Student: The target is the ribosomal silencing factor RsfS, and the binder is a helical miniprotein of 80 residues.

Target sequence: MTATDRSIELINTAAQAAADKLAHDIIAYDVSDVLSITDAFLLASAPNDRQVKSIVDEIEERLSKELGAKPVRREGDREARWVLLDYVDIVVHVQHSEERVFYALERLWKDCPELELPEDAKATRGKAKEHAELQAAEEAAEPSGEWR

Starting binder: GPEDRAVLILLAIAALAGNEELERLRERFEAGEVSARDAVDEAERILEEEFRRNNAKPKVKKFQRRAVEIAREPVEAAAQ

A model of the two together, with the target as the first chain:
Amino acid sequence: MTATDRSIELINTAAQAAADKLAHDIIAYDVSDVLSITDAFLLASAPNDRQVKSIVDEIEERLSKELGAKPVRREGDREARWVLLDYVDIVVHVQHSEERVFYALERLWKDCPELELPEDAKATRGKAKEHAELQAAEEAAEPSGEWR
Amino acid sequence: GPEDRAVLILLAIAALAGNEELERLRERFEAGEVSARDAVDEAERILEEEFRRNNAKPKVKKFQRRAVEIAREPVEAAAQ
């Protein structure tokens, strides 16, 4: 099975909302082969609890106003260091970027296909490495032959 | 701590399968009624029973077993 059009709408809207609130490392996985009712998992992180809450609030607001979606279940700790929103068709997980569990959870999804996301969300992934690669490509493409 | 968060995230993900025992385990853990180690052990037991009862596909079993293993790492590290 593949993600439905509705699931893709939810994922893209949530990913854009997270990107607009400066979330880090936004990524989504197609989990329809390993979970029976959920098509996709969106992951995002932030460097502190207040940003985690801000990202979650924006996602909930946009999914509600733009797509009429409300979560059926909300999980997290009292200080919002991590939050999980269950929309049945998709799940959104936002947590503090320093949490070991978040980075360890990437191992869980490694065999799941990655979903295409809006450009602003894709830009949040591996920024330091991606920026260095872009600069190296620009330097290699310089028309001046004297900067070797 | 970090071990408690790993358990809560594991249980939230495992409960997405709709298993009521896992939902109740998550609630008990959030209430402080079950230790992190016992919660992971109980989650594993519940999942394995469900796999047998439902004749779960290999991909589903592999995924959920990996989730248990990942959560167990910080739990066991904290015990050392």

What kind of site does the binder sit on?

Tutor: A largely hydrophobic one, built from strands bearing target F41 and W82, a helical stretch with L108 and W109, and a loop with V34. Charged residues such as E99, R107 and D111 line the rim. The binder meets it mainly with helices 1 and 4. All structures and binding changes here come from a model's predictions, not from measurements.

Student: The first round pairs L10H in binder helix 1 with P74A in helix 4. What happens?

Tutor: Predicted binding is improved. L10 has no lasting contact, whereas histidine lies against target Y103 and hydrogen-bonds to its backbone, which a leucine side chain cannot do. Position 74 stays off the target. Elsewhere, binder I13 reaches target W109 and binder E69 pairs with target R107, though binder A12 loses its backbone bond to target R73. The histidine looks the likelier cause, but this round cannot separate them. Both mutations enter the baseline, the best design so far.

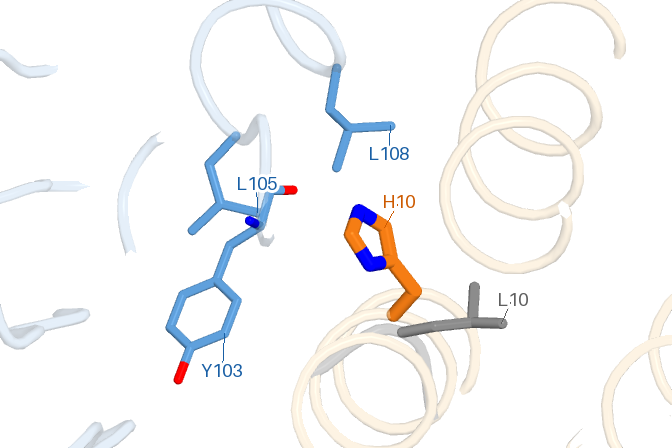
L10H beside target Y103, L105 and L108, with the old side chain in gray, the new one in orange and target residues in blue. These views use one predicted model apiece and draw its polar contacts as dashes; the text follows the consensus of the predictions, so the two can differ.

Student: What about R5L with I13E, both in helix 1?

Tutor: That pair underperforms in silico, and the binder docks differently. R5 has a salt bridge to target E99 and rests on W82 and Y103; leucine keeps none of this. I13 lies against target F41, L108 and W109, while glutamate instead pairs with R73, near the like-charged E75. Either change could upset the original fit.

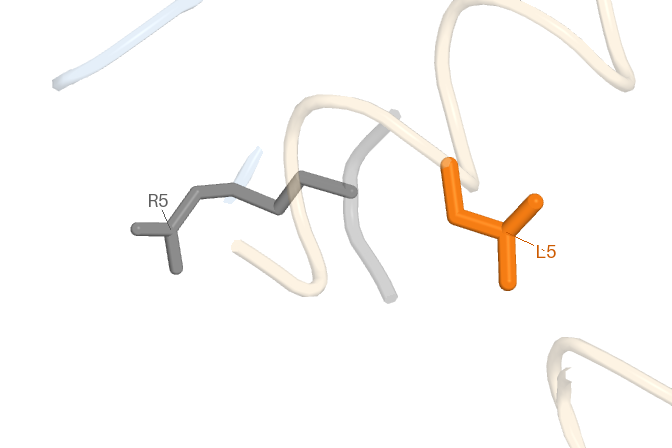
R5L, with the old binder laid onto the new pose and no target residue near enough to draw.

Student: And H10M together with I70D in helix 4?

Tutor: Predicted binding is sharply reduced. The variant cannot be placed reliably, so its contacts are unknown. Plausibly, methionine cannot replace the histidine's bond to target Y103, and aspartate is a poor substitute for isoleucine against target A104, R107 and L108.

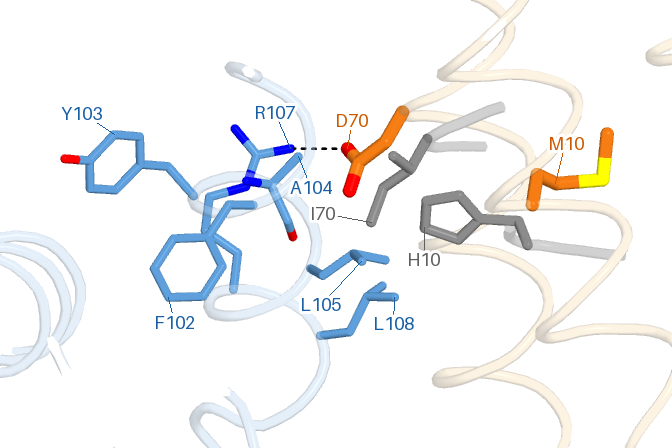
I70D and H10M with target residues including Y103, A104, R107 and L108.

Student: How do P2M and A6K, at the start of helix 1, fare?

Tutor: They underperform in silico. Methionine keeps proline's contact with target F102 and adds E99, while lysine keeps alanine's contact with target Y103 and bonds to the backbone of F102. However, binder H10 stops resting on target Y103, and binder E69 loses its salt bridge to target R107. Those losses may outweigh the local gains.

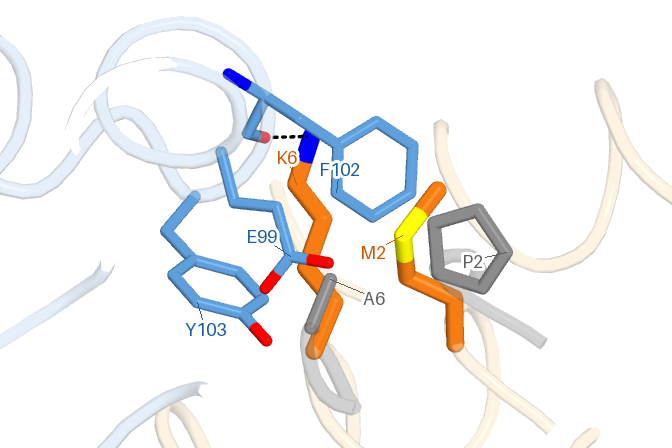
P2M and A6K with target E99, F102 and Y103.

Student: Suppose tyrosines go in, as I13Y and E73Y.

Tutor: Predicted binding is reduced. Y13 retains isoleucine's partners, adds target L84 and L105, and hydrogen-bonds to H93, but binder L16 leaves target L35. In helix 4, Y73 trades a salt bridge with target R107 for contact with W147. The cost could lie in the lost charge pair or in the bulk at position 13.

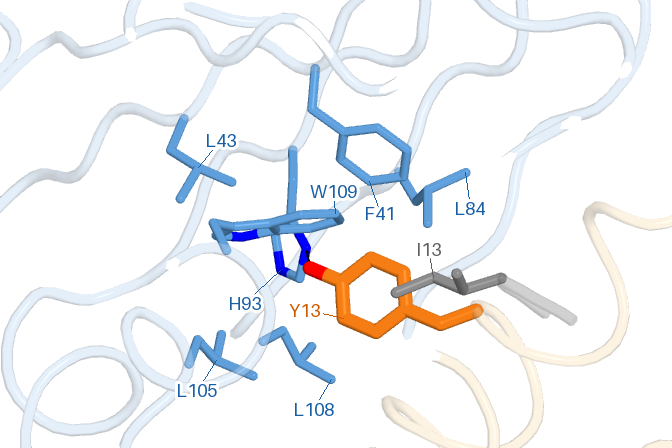
I13Y among target residues including F41, L84, H93, L105, L108 and W109.

Student: What does R66Q in helix 4 do alone?

Tutor: It underperforms in silico. Arginine forms a salt bridge with target D111, bonds to the backbone of L108 and lies along L108 and K110. Glutamine merely touches L108, and the bridge from binder E69 to target R107 also goes. Arginine's reach and charge seem worth having, even beside the positive K110.

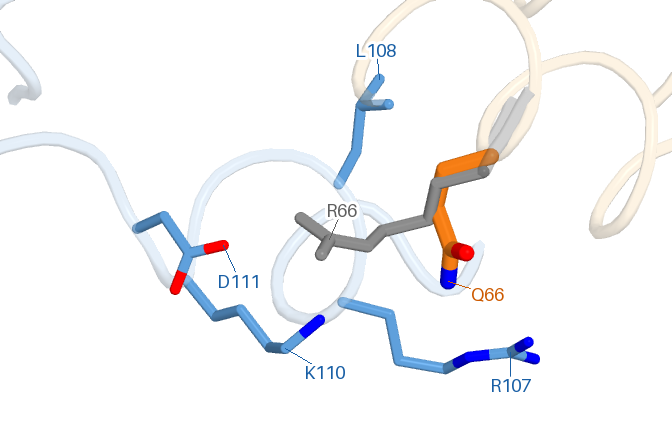
R66Q with target R107, L108, K110 and D111.

Student: And L16K, toward the end of helix 1?

Tutor: It underperforms badly in silico. Leucine sits against target L35, and the lysine variant yields no trustworthy docking arrangement. A likely reason is the cost of bringing a charge into a hydrophobic contact.

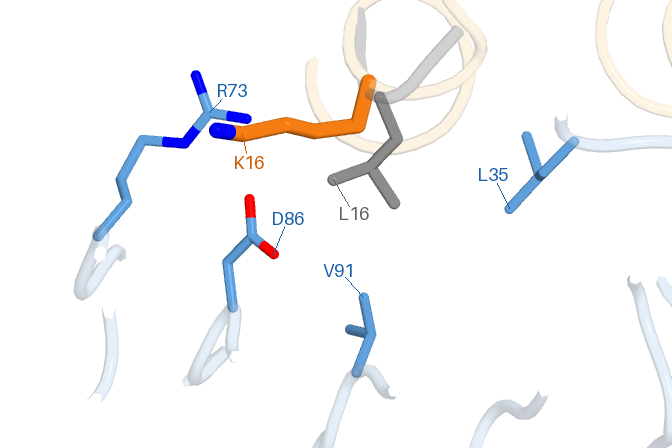
L16K laid onto the baseline's pose, with target L35, R73, D86 and V91.

Student: What comes of I9Y with I13L, in the middle of that helix?

Tutor: A large reduction in predicted binding. I9 touches target W82, H93 and Y103; tyrosine keeps Y103 but otherwise moves to F41, L84 and L105. Leucine at 13 holds target W109 and gives up F41 and L108. This suggests that shape matters here as well as hydrophobicity, though neither mutation can be blamed alone.

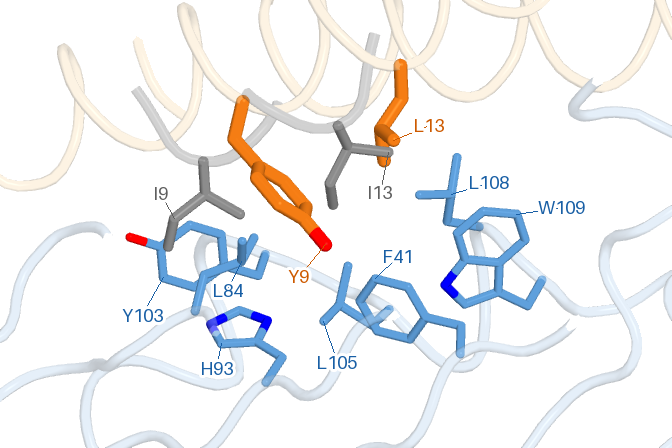
I9Y and I13L with target F41, L84, H93, Y103, L105, L108 and W109.

Student: How about A12I, also in helix 1?

Tutor: It outperforms the baseline in silico. Alanine makes no consistent contact, while isoleucine reaches target E75 and W82. The larger, branched side chain probably fills spare room beside the tryptophan ring, enough to offset binder R26 coming near the like-charged target R73. A12I joins L10H and P74A in the baseline.

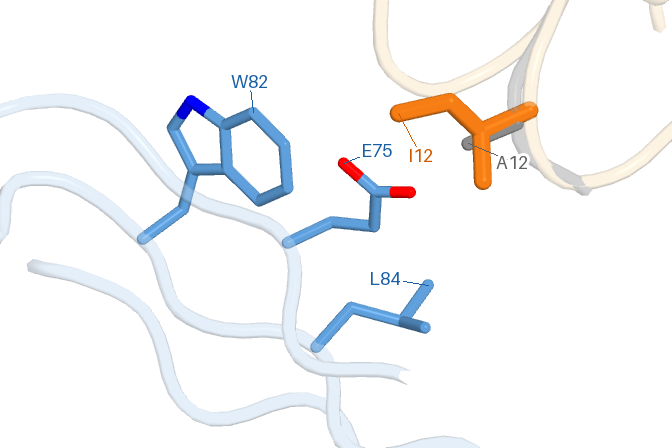
A12I with target E75, W82 and L84.

Student: What happens with R5N in helix 1 and K62Y in helix 4?

Tutor: Predicted binding is essentially unchanged. Asparagine loses arginine's salt bridge to target E99 but hydrogen-bonds to D77, W82 and Y103. Tyrosine gives up lysine's bridge to target D111 and finds no stable partner. The new hydrogen bonds may compensate for the lost charge pairs. Neither mutation is carried forward.

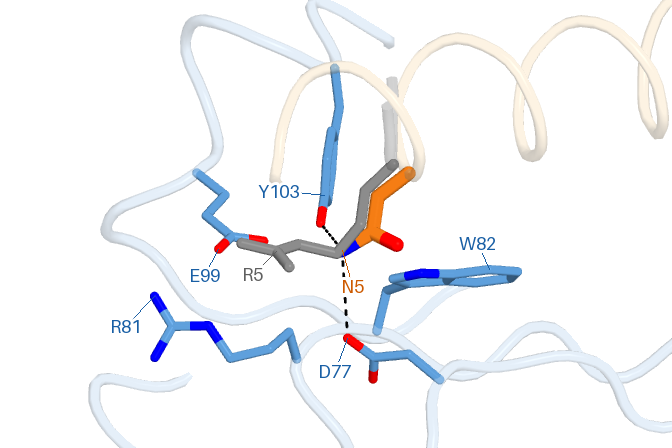
R5N with target D77, R81, W82, E99 and Y103.

Student: And A67L in helix 4?

Tutor: This one underperforms in silico. Alanine only grazes target L108. Leucine makes fuller contact, but binder H10 loses its own contact with that residue. The extra bulk may disturb how the two helices share L108.

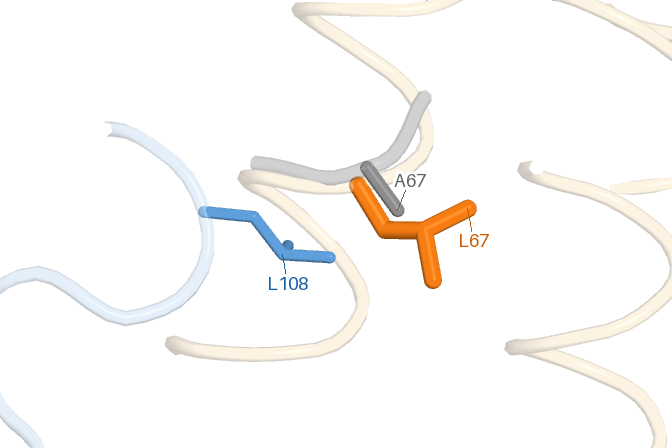
A67L beside target L108.

Student: One turn away is F63I. How does it compare?

Tutor: Predicted binding is greatly reduced. Phenylalanine spans target V34, L35, L108 and W109, and isoleucine keeps all but L35. Binder I9 and I12 even gain partners, so the contacts only partly explain so large a drop. Presumably the broad ring fills this space more completely.

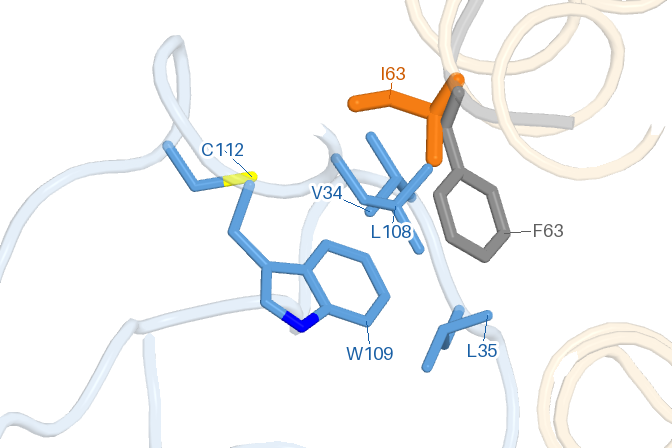
F63I with target V34, L35, L108, W109 and C112.

Student: What if I13A and L16F redistribute bulk along helix 1?

Tutor: The variant underperforms by a wide margin in silico. F16 keeps leucine's contact with target L35 and adds F41, D86 and V91. Alanine at 13, though, abandons target F41, L108 and W109 and only brushes L35. Binder I9 also leaves target W82, and binder H10 loses its bond to target Y103. Bulk at 16 apparently cannot stand in for bulk at 13.

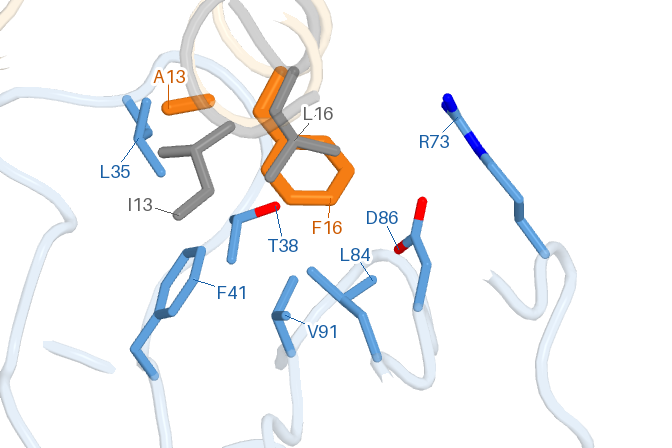
L16F and I13A with target residues including L35, F41, D86 and V91.

Student: And A17F, next door?

Tutor: Predicted binding is strongly reduced. Alanine just skims target L35 and S36. F17 gains a backbone hydrogen bond to S36, but at the helix's other end binder P2 leaves target F102, and binder R5 no longer rests on target R81 and Y103. The ring may lever the helix out of its seat.

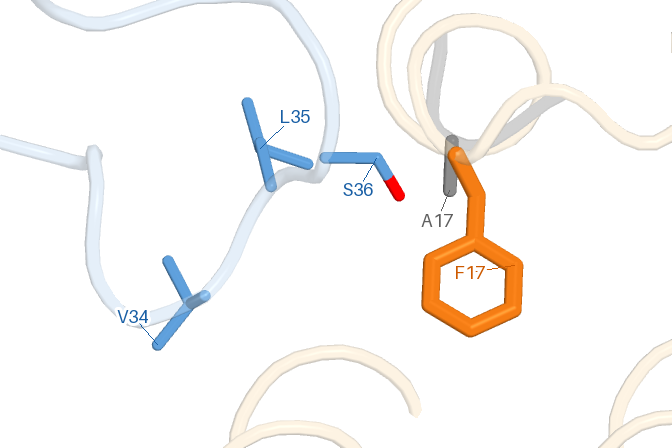
A17F with target V34, L35 and S36.

Student: What does P2H do at the tip of helix 1?

Tutor: It underperforms in silico. Histidine touches target F102 just as proline does, so that contact does not explain the result. Binder R5 loses its packing against target R81, as does binder H10 against target L108, perhaps because the rigid proline helps set the start of the helix.

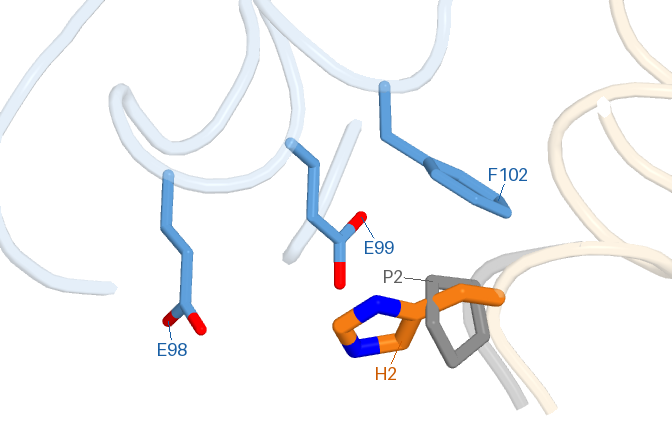
P2H with target E98, E99 and F102.

Student: H10L restores the starting residue. With what result?

Tutor: Predicted binding is reduced. Leucine loses the bond to the backbone of target Y103 and the contact with L108, and neighbouring binder I9 comes away from target W82, H93 and Y103. As a single mutation, this shows that the histidine itself contributes in the model, probably by holding this part of helix 1 in position.

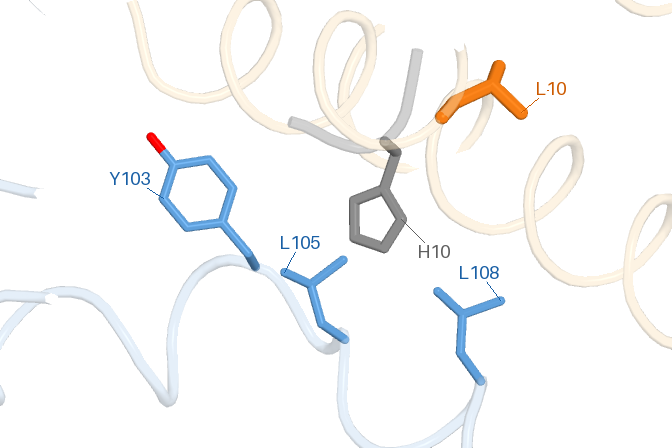
H10L with target Y103, L105 and L108.

Student: How about A6L and A17T, at opposite ends of that helix?

Tutor: Together they underperform in silico, and the binder shifts on the target. A6 lightly touches target F102 and Y103, whereas leucine settles on L105. Threonine at 17 only grazes target S36, much as alanine does. Binder I9 loses target W82, and binder R5 moves away from target R81. Either larger side chain may be nudging the helix aside.

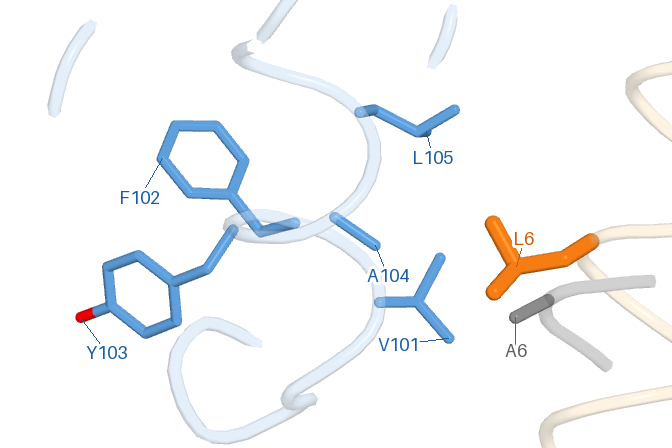
A6L with target V101, F102, Y103, A104 and L105.

Student: And A14L, also in helix 1?

Tutor: Predicted binding is improved. Neither alanine nor leucine keeps up any contact with the target, so the interface offers no explanation. Leucine might steady the binder's own fold, but that is conjecture. A14L is added to the baseline.

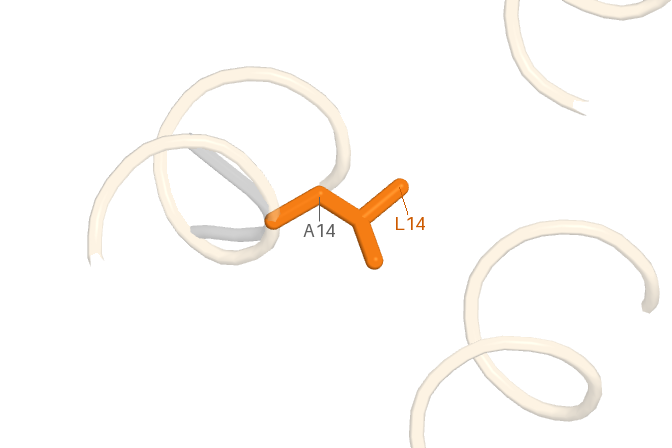
A14L, with no target residue near enough to draw.

Student: What about R5L with L16M on the same helix?

Tutor: That combination underperforms heavily in silico. In this baseline, R5 has salt bridges to target D77 and E99 and a hydrogen bond to Y103. Leucine retains only nonpolar contact with W82 and Y103. Methionine at 16 keeps target L35 and adds V91, while binder R66 comes off target R107. Losing arginine's polar network is the likelier cause, though the methionine may contribute.

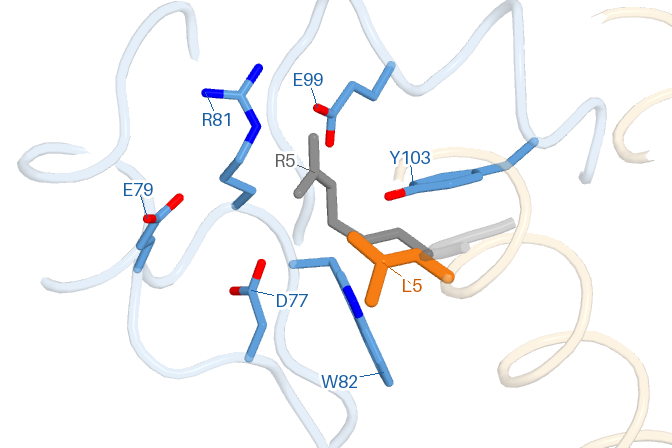
R5L with target D77, E79, R81, W82, E99 and Y103.

Student: Which design comes out best overall?

Tutor: The one carrying L10H, A12I, A14L and P74A. It far outperforms the starting binder in silico, and its interface is predicted with confidence.

Final binder: GPEDRAVLIHLIILALAGNEELERLRERFEAGEVSARDAVDEAERILEEEFRRNNAKPKVKKFQRRAVEIAREAVEAAAQ

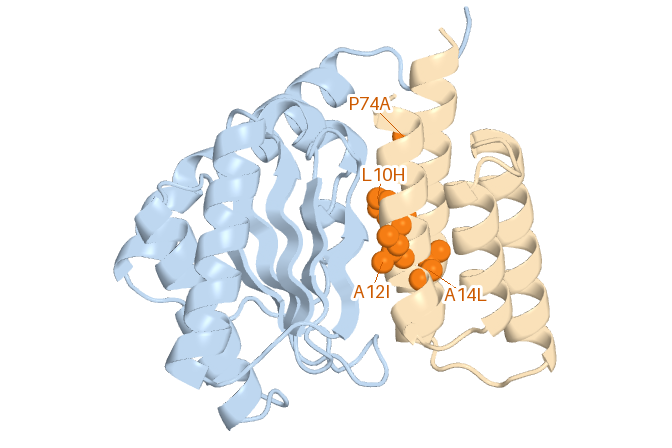
The whole final complex, with the target in pale blue, the binder in pale orange and side chains that differ from the start as orange spheres.

Student: So what does this target want from a binder?

Tutor: The predictions favor a closely fitted hydrophobic centre. That means an aromatic ring at binder 63 against target V34, L35, L108 and W109, isoleucine at binder 12 beside target W82, and leucine at binder 16 on target L35. Binder I9, on target W82 and Y103, and binder I13, on target F41, L108 and W109, also look worth keeping, although they change only in paired mutations. Away from the interface, leucine is favored over alanine at 14.

Around that centre, they favor polar side chains with specific partners: binder H10 for the backbone of target Y103, and binder R66 for target D111 and the backbone of L108. Binder position 5 seems to need a hydrogen-bonding residue near target D77, either arginine or possibly asparagine. Binder E69 and E73 supply negative charge beside target R107.

They argue against putting charges at hydrophobic binder positions, most clearly 16 and perhaps 13 and 70, against replacing P2, and against enlarging the alanines at 17, 67 and probably 6. A larger side chain appears to help where there is room for it, but a new contact that displaces existing ones often comes with weaker predicted binding.